User: The target is a Tsi6 domain-containing protein from Agarivorans, possibly just one domain of it: MNYSKLSASSGLALVEFSKKNISSIEEAIYDSILAQLTFISDEAKQGRNPRTSLPKGKTFTYGVLASRNFASPEELKLKGLLDEVTSHLYPEDYQ

The starting binder is a nanobody: QVQLQESGGGLVQAGGSLRLSCAASGRTFSILAMGWFRQAPGKEREFVAAVSWSDGSTYYADSVKGRFTISRDNAKNTVFLQMNSLKPEDTAVYYCAGSAFDFVSPDRRFYTYWGKGTQVTVSS

Computed backbone of the complex, before any changes:
Amino acid sequence: MNYSKLSASSGLALVEFSKKNISSIEEAIYDSILAQLTFISDEAKQGRNPRTSLPKGKTFTYGVLASRNFASPEELKLKGLLDEVTSHLYPEDYQ
Amino acid sequence: QVQLQESGGGLVQAGGSLRLSCAASGRTFSILAMGWFRQAPGKEREFVAAVSWSDGSTYYADSVKGRFTISRDNAKNTVFLQMNSLKPEDTAVYYCAGSAFDFVSPDRRFYTYWGKGTQVTVSS
């Protein structure tokens, strides 16, 4: 896992999501994604794999939340930032 | 934004009881689990108890099982910690914590919202 790239990508996503420039997305969805990105960014900054901290059988849900709720061009830009985070979080799936 | 405010701390004799409350305000629908941590002087903050909002499941640190009970009042966005059979080693600042994750965990890294804490002092 490249912790520098994971930290950079999650940090950029955090900044863009914190701007709240998409009014059609429910606040609870934003808050959940922000909490997950914050955790991922903090773990990556410390050189820890965020996936190993999750309880057995639990996964990050930001990807499903974006897939189900993002549709506009602006929302799809935000989803692209999440996809970049995923590529560094699950590098074995993005070869 | 979420704000957590603890109350109910104080001085109590060993063997006594105390009830802590934590009121959540702001975007409380973002909280999927709530819990309590405590920190004695010179020690790391340690997990005490937590409750899931979705299924009501609870989890307790071994040191408090059978003595402490965590509960939530769904109508008031409030979590409670009933502390019975208190011991001097329970003396600490008690922190309310909230999580945007849909599971209960003793790991503090999953709790993103924190109260200021309330002092509990158990005298012998």
């Amino acid at each position: 896992m490249n912790y520098s790239k994971l930290s950079a990508s999650s940090g950029l996503a955090l900044v863009e999501f914190s701007k709240k420039n998409i009014s059609s997305i429910e606040e609870a969805i934003y808050d959940s994604i922000l909490a997950q990105l914050t955790f991922i960014s903090d773990e990556a900054k410390q050189g820890r794999n965020p996936r190993t901290s999750l309880p057995k059988g639990k996964t990050f849900t930001y990807g499903v939340l974006a897939s189900r709720n993002f549709a506009s061009p602006e929302e799809l830009k935000l989803k692209g930032l999440l996809d970049e985070v995923t590529s560094h979080l699950y590098p074995e799936d993005y070869q | 934004q979420v704000q957590l405010q603890e109350s109910g701390g104080g001085l109590v004799q060993a063997g006594g009881s105390l009830r802590l409350s934590c009121a959540a305000s702001g975007r409380t629908f973002s909280i999927l689990a709530m819990g309590w941590f405590r920190q004695a002087p010179g020690k790391e903050r340690e997990f005490v108890a937590a409750v899931s909002w979705s299924d009501g499941s609870t989890y307790y640190a071994d040191s408090v099982k059978g003595r402490f009970t965590i509960s939530r009042d769904n109508a008031k966005n409030t979590v409670f910690l009933q502390m019975n059979s208190l011991k001097p080693e329970d003396t600490a600042v008690y922190y309310c914590a909230g999580s945007a994750f849909d599971f209960v965990s003793p790991d503090r890294r999953f709790y993103t919202y924190w109260g200021k804490g309330t002092q509990v002092t158990v005298s012998s």

Where do they meet?

Reply: On a mostly helical target surface running from acidic Glu27 and Asp31, past Ala35, Gln36 and Phe39, to Glu43, Ser53 and a loop bearing Leu54, Pro55 and Lys58. The binder's CDR1 loop faces the acidic end, and CDR3 covers the rest. Numbering is sequential along each chain, not by an antibody scheme. All structures and outcomes here are computed, not measured.

User: If we swap in Thr112Ser, does the binder hold on any differently?

Reply: Not really; the predicted hold is about the same. Neither side chain at this CDR3 position steadily touches the target, so losing a methyl group probably matters little. Thr112 stays.

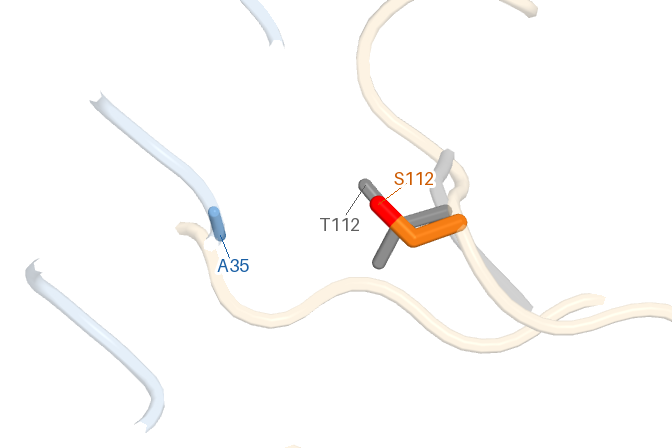
Thr112Ser near target Ala35, with the old side chain gray, the new one orange and the target blue. Only one of the repeated predictions is pictured each time, with dashes for its possible hydrogen bonds; a bond that most other predictions lack is treated as absent in the text.

User: Does the Phe29Tyr variant bind more tightly than the starting design?

Reply: No, about as tightly, by prediction. In CDR1, tyrosine rests against target Glu27 and Ala28, which phenylalanine only grazes, but binder Arg27 loses its salt bridge to target Asp31. The changes may cancel, and the mutation is not kept.

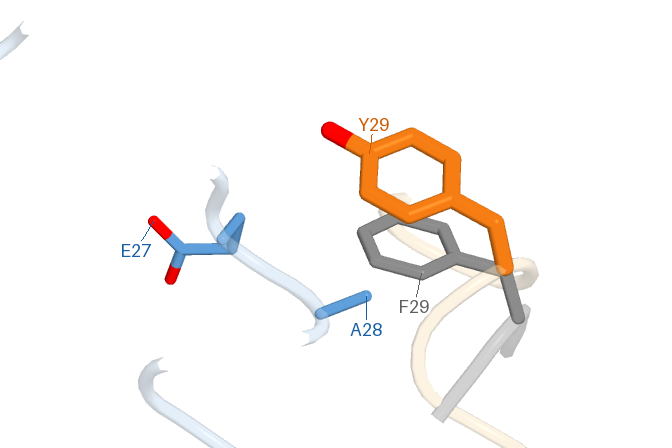
Phe29Tyr beside target Glu27 and Ala28.

User: Is Phe103Glu bad news for binding?

Reply: Yes, predicted binding suffers badly. Binder Phe103 lies against target Pro55 and Lys58, whereas the variant has no reliable placement. Even beside a lysine, a broad nonpolar face apparently serves better than a negative charge.

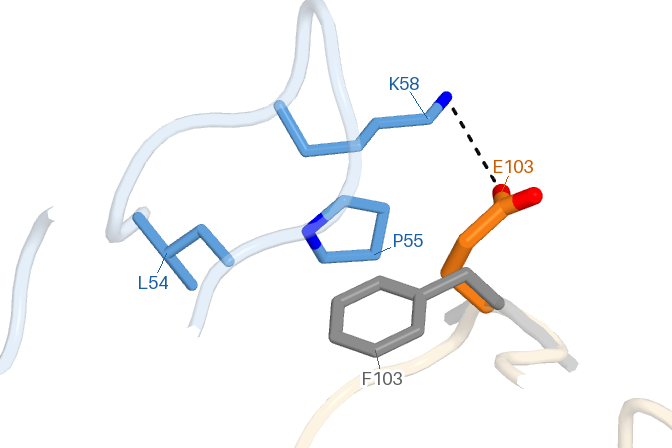
Phe103Glu with target Leu54, Pro55 and Lys58.

User: Would you expect Arg109Ser to help the binder engage?

Reply: No, it is expected to hinder engagement severely. Binder Arg109 leans on target Phe39 and forms a salt bridge with Glu43, despite the target's positive Arg48 nearby. Serine lacks both reach and charge, which may be why no convincing complex emerges.

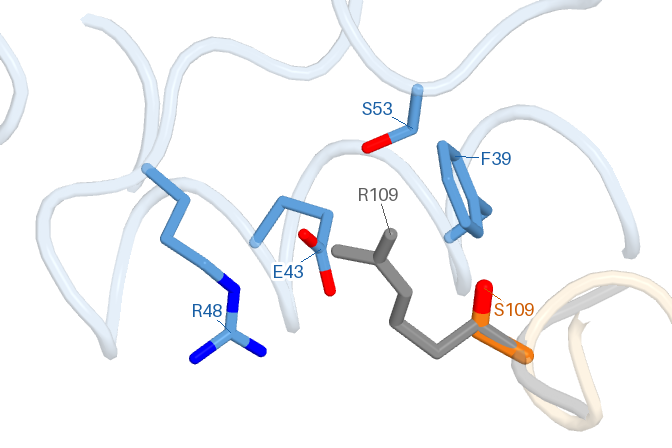
Arg109Ser laid onto the earlier design's pose, with target Phe39, Glu43, Arg48 and Ser53.

User: How would you rate Arg109Leu?

Reply: Very harmful to predicted binding, again leaving the binder's position uncertain. Leucine could in principle cover target Phe39 but cannot pair with Glu43, suggesting that nonpolar bulk alone cannot replace arginine.

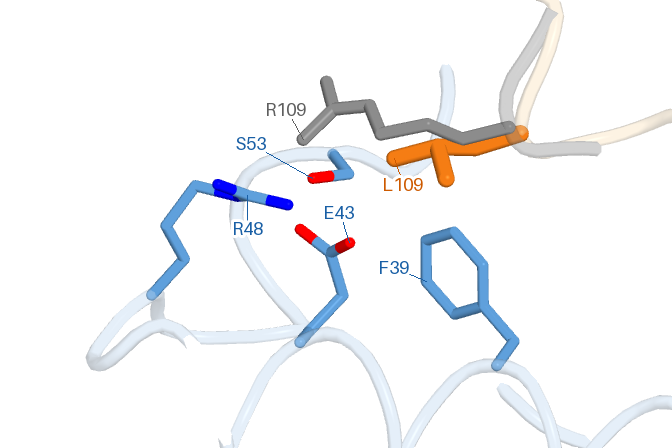
Arg109Leu overlaid on the earlier design's pose, with target Phe39, Glu43, Arg48 and Ser53.

User: Does Ala100Leu change the binder's hold?

Reply: Yes, it is predicted to hold on better, making this the best design so far. Alanine scarcely reaches target Ala35, while the longer leucine settles against it. That nonpolar contact seems to outweigh the one lost between binder Phe110 and target Pro55.

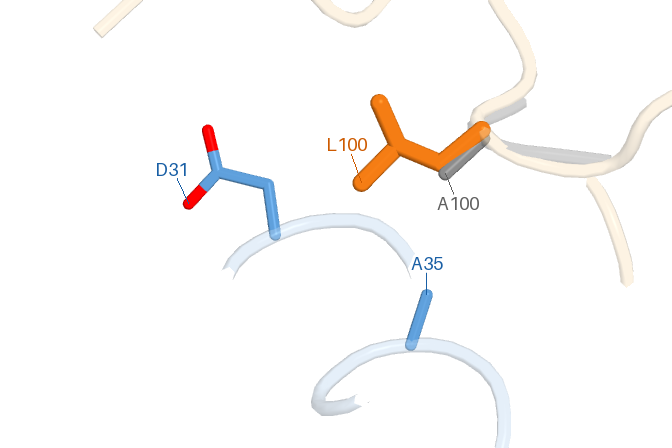
Ala100Leu beside target Asp31 and Ala35.

User: With Leu100 kept, does Phe101Trp bind more tightly?

Reply: No, less tightly in the model. Binder Phe101 sits on target Ala35, Gln36 and Phe39; tryptophan gives up Ala35 and reaches Leu54 and Phe60. Meanwhile, binder Phe103 loses target Leu54, and binder Phe110 trades target Ser53 for Pro55. The larger ring may displace its neighbours.

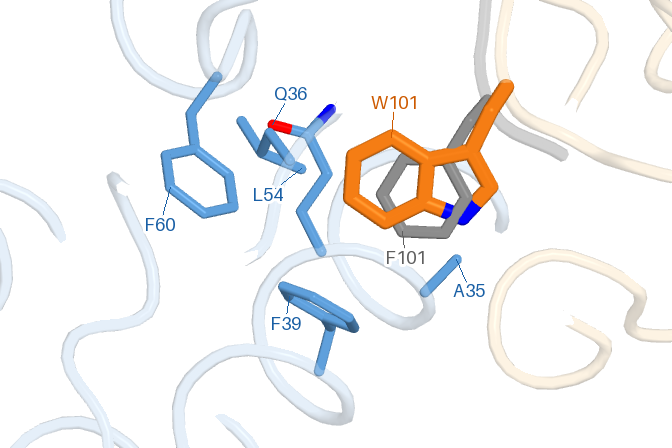
Phe101Trp among target Ala35, Gln36, Phe39, Leu54 and Phe60.

User: Is Ser52Arg bad news?

Reply: No, good news: predicted binding rises, and this becomes the best design so far. The CDR2 serine has no steady target contact, and arginine lands near the similarly charged target Lys58. An unfavorable pairing of binder Arg27 with target Lys20 disappears, but the contacts don't clearly explain the gain.

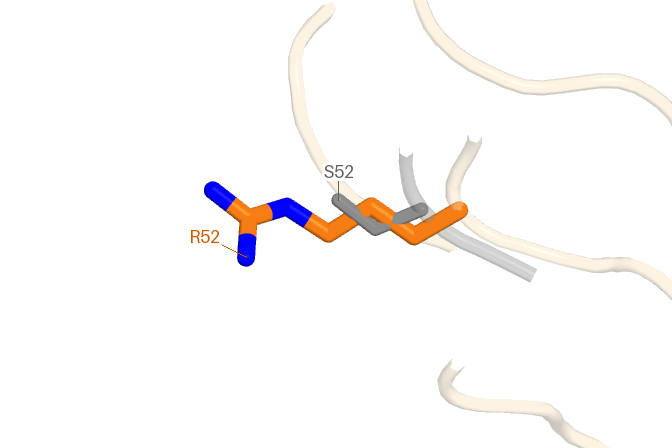
Ser52Arg, with no target residue close enough to draw.

User: Should Phe29Trp/Leu100Phe/Phe110Gly help that design engage?

Reply: No, predicted engagement is far worse, with no dependable pose. Before the change, binder Phe29 touches target Glu27 and Ala28, binder Leu100 meets target Ala35, and binder Phe110 covers target Phe39, Ser53 and Leu54. Added bulk or the missing ring could be responsible; their effects can't be separated.

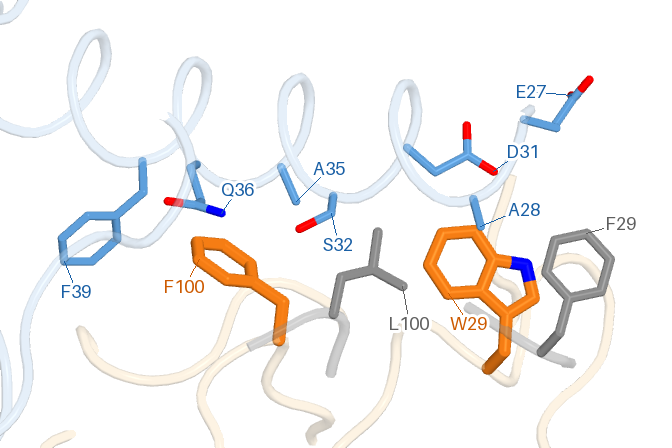
Leu100Phe and Phe29Trp with target Glu27, Ala28, Asp31, Ser32, Ala35, Gln36 and Phe39.

User: Rate Phe101Trp now that the binder carries Arg52.

Reply: Harmful, by prediction. Tryptophan again exchanges target Ala35 for Leu54 and Phe60. Binder Phe110 gains target Pro55, but binder Phe29 and Phe103 lose target Glu27 and Leu54 respectively, and binder Arg109 loses a hydrogen bond to target Ser53. Crowding remains plausible.

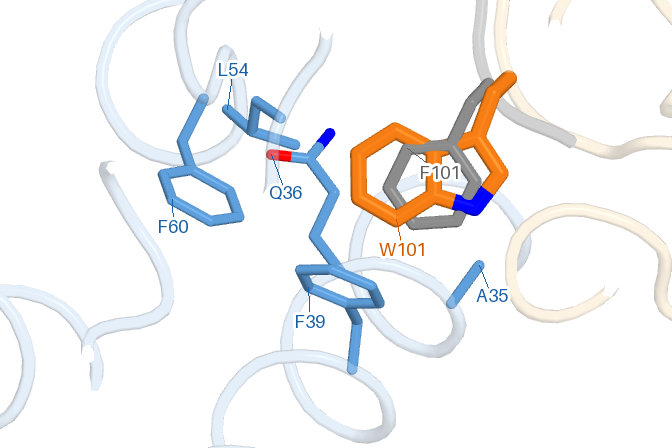
Phe101Trp with target Ala35, Gln36, Phe39, Leu54 and Phe60.

User: If we swap in Phe29Gly/Arg109Asn/Phe110Pro, does the hold change?

Reply: Yes, the modelled hold is far weaker, and the binder can't be placed reliably. It gives up the ring against target Glu27 and Ala28, the charge paired with target Glu43, and the ring over target Phe39, Ser53 and Leu54. Glycine and proline may also reshape the loops, so no single mutation takes the blame.

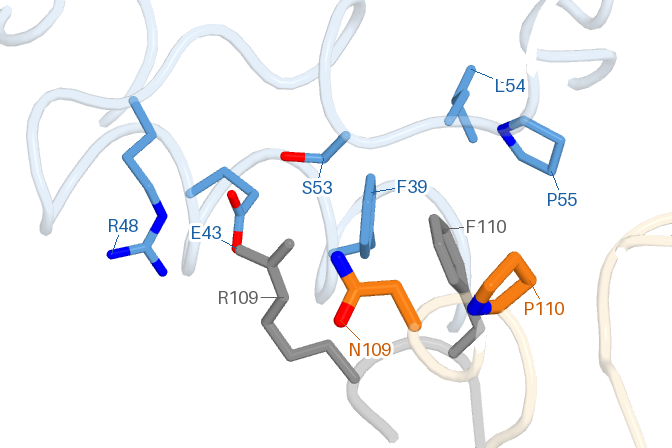
Arg109Asn and Phe110Pro with target Phe39, Glu43, Arg48, Ser53, Leu54 and Pro55.

User: Does Asp102Ser bind more tightly than the best design so far?

Reply: No, it is predicted to bind less tightly. Binder Asp102 only brushes target Lys58, and serine makes no lasting contact. Aspartate might attract that lysine or support CDR3's shape, but so faint a contact settles little.

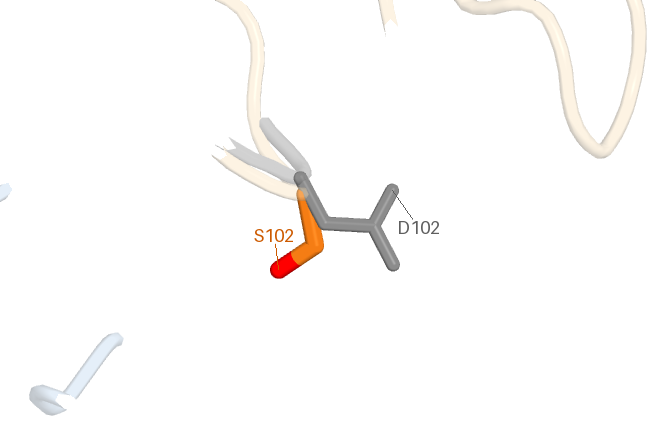
Asp102Ser, with no target residue near enough to show.

User: Is Arg27Tyr/Phe101Leu/Phe110Leu bad news for binding?

Reply: Yes, computed binding suffers greatly, and no trustworthy pose remains. Tyrosine cannot reproduce arginine's salt bridge to target Asp31, and leucines replace both rings that meet target Phe39. Charge, aromatic shape or both could matter.

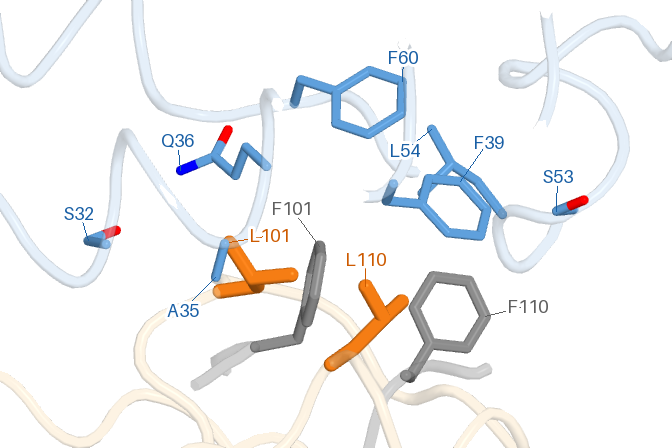
Phe101Leu and Phe110Leu with target Ser32, Ala35, Gln36, Phe39, Ser53, Leu54 and Phe60.

User: Would you expect Phe29Ser/Leu32Lys/Trp53Leu to help?

Reply: Yes, it is predicted to help, and it becomes the best design so far. Binder Ser29 only skims target Glu27 and Ala28, where phenylalanine makes fuller contact. Binder Lys32 newly grazes target Ala28, and binder position 53 has no steady contact either way. Binder Arg109 also stops nestling against target Phe39 and Glu43, though its salt bridge survives. Lysine may suit this acidic region, but the contacts neither explain the gain nor single out a mutation.

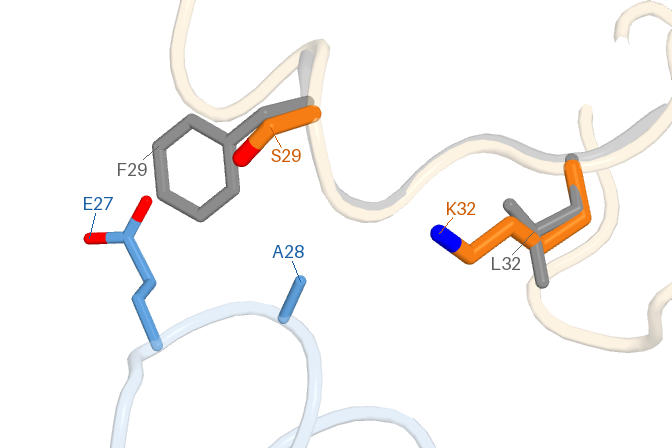
Phe29Ser and Leu32Lys beside target Glu27 and Ala28.

User: How does Phe110Asn rate on that design?

Reply: Very harmful, the predictions suggest. Phenylalanine spans target Phe39, Ser53 and Leu54, and with asparagine the docking becomes uncertain. A small polar amide probably cannot cover this largely nonpolar patch.

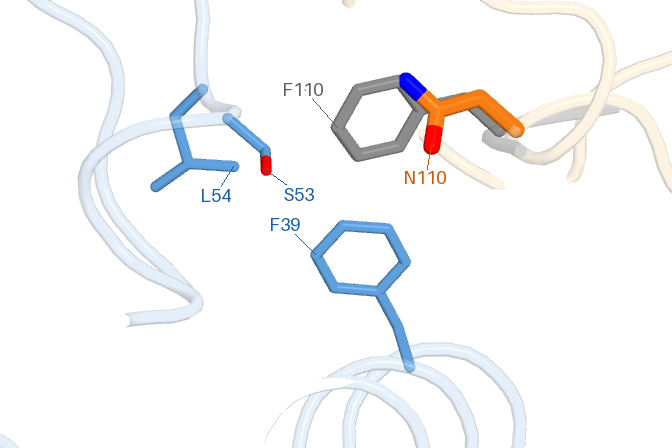
Phe110Asn laid onto the earlier design's pose, with target Phe39, Ser53 and Leu54.

User: Does Phe101Trp alter the hold of the best design so far?

Reply: Yes, the predicted hold weakens. This time tryptophan keeps target Ala35 while adding Leu54 and Phe60, and binder Phe110 gains target Pro55. Yet binder Phe103 again loses target Leu54, and binder Arg109 loses its hydrogen bond to target Ser53. Competition for Leu54 recurs in every background, making it a likelier cause than losing Ala35.

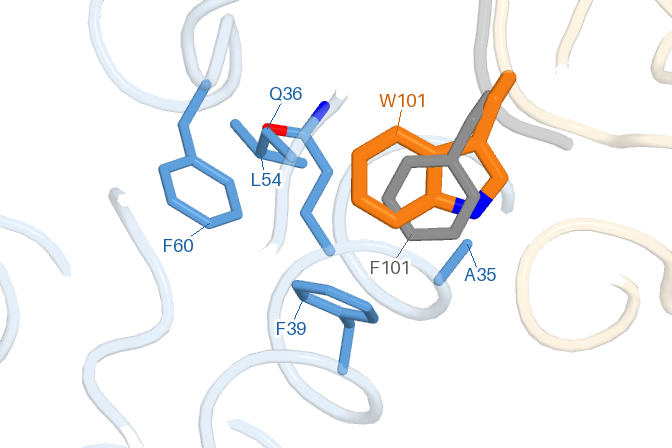
Phe101Trp amid target Ala35, Gln36, Phe39, Leu54 and Phe60.

User: Does the Ser30Trp variant bind more tightly?

Reply: No, far less tightly, as modelled. Both residues touch and hydrogen-bond to target Asp31, though binder Arg27 stops lying against target Glu27. Bulk may disturb CDR1, but the contacts don't account for so large a drop.

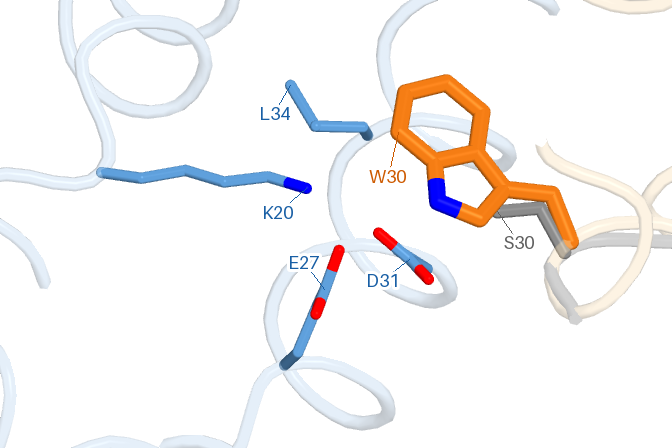
Ser30Trp, with the old binder laid onto the new pose, near target Lys20, Glu27, Asp31 and Leu34.

User: Is Phe101Tyr bad news?

Reply: Yes, predicted binding suffers heavily. Tyrosine hydrogen-bonds to the backbone of target Ala35 and still meets Gln36, but loses the snug fit against Ala35 and Phe39. Although binder Arg109 regains target Phe39, accommodating the hydroxyl probably pulls the ring from its nonpolar seat.

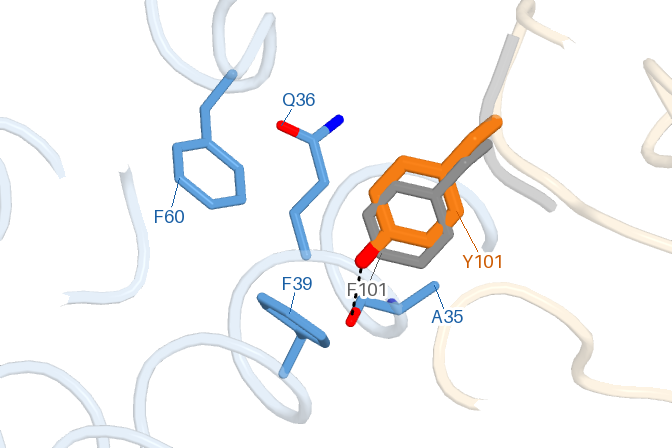
Phe101Tyr with target Ala35, Gln36, Phe39 and Phe60.

User: Which design comes out best overall?

Reply: The one carrying Phe29Ser/Leu32Lys/Ser52Arg/Trp53Leu/Ala100Leu, which has a confidently modelled interface and far better predicted binding than the start: QVQLQESGGGLVQAGGSLRLSCAASGRTSSIKAMGWFRQAPGKEREFVAAVRLSDGSTYYADSVKGRFTISRDNAKNTVFLQMNSLKPEDTAVYYCAGSLFDFVSPDRRFYTYWGKGTQVTVSS

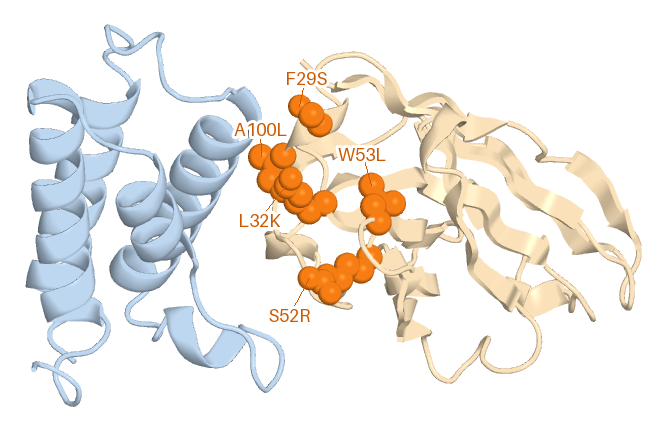
The final complex, with the target pale blue, the binder pale orange and the side chains that differ from the start as orange spheres.

User: What does this target want from a binder?

Reply: The predictions favor an aromatic CDR3: Phe101 on target Ala35, Gln36 and Phe39, Phe103 on target Leu54, Pro55 and Lys58, and Phe110 on target Phe39, Ser53 and Leu54. Around these rings, they favor binder Leu100 reaching target Ala35, binder Arg109 pairing with target Glu43, and keeping binder Asp102.

In CDR1, Arg27 offers positive charge to target Glu27 and Asp31, while the binder's small Ser30 hydrogen-bonds to that aspartate. Binder Arg52 is also favored, as are Ser29, Lys32 and Leu53 as a group, for unclear reasons.

In the binder, the predictions argue against tryptophan at 30, tryptophan or tyrosine at 101, glutamate at 103, serine or leucine at 109, and removing the ring at 110. Extra contacts seem a poor trade when they unseat the three CDR3 phenylalanines.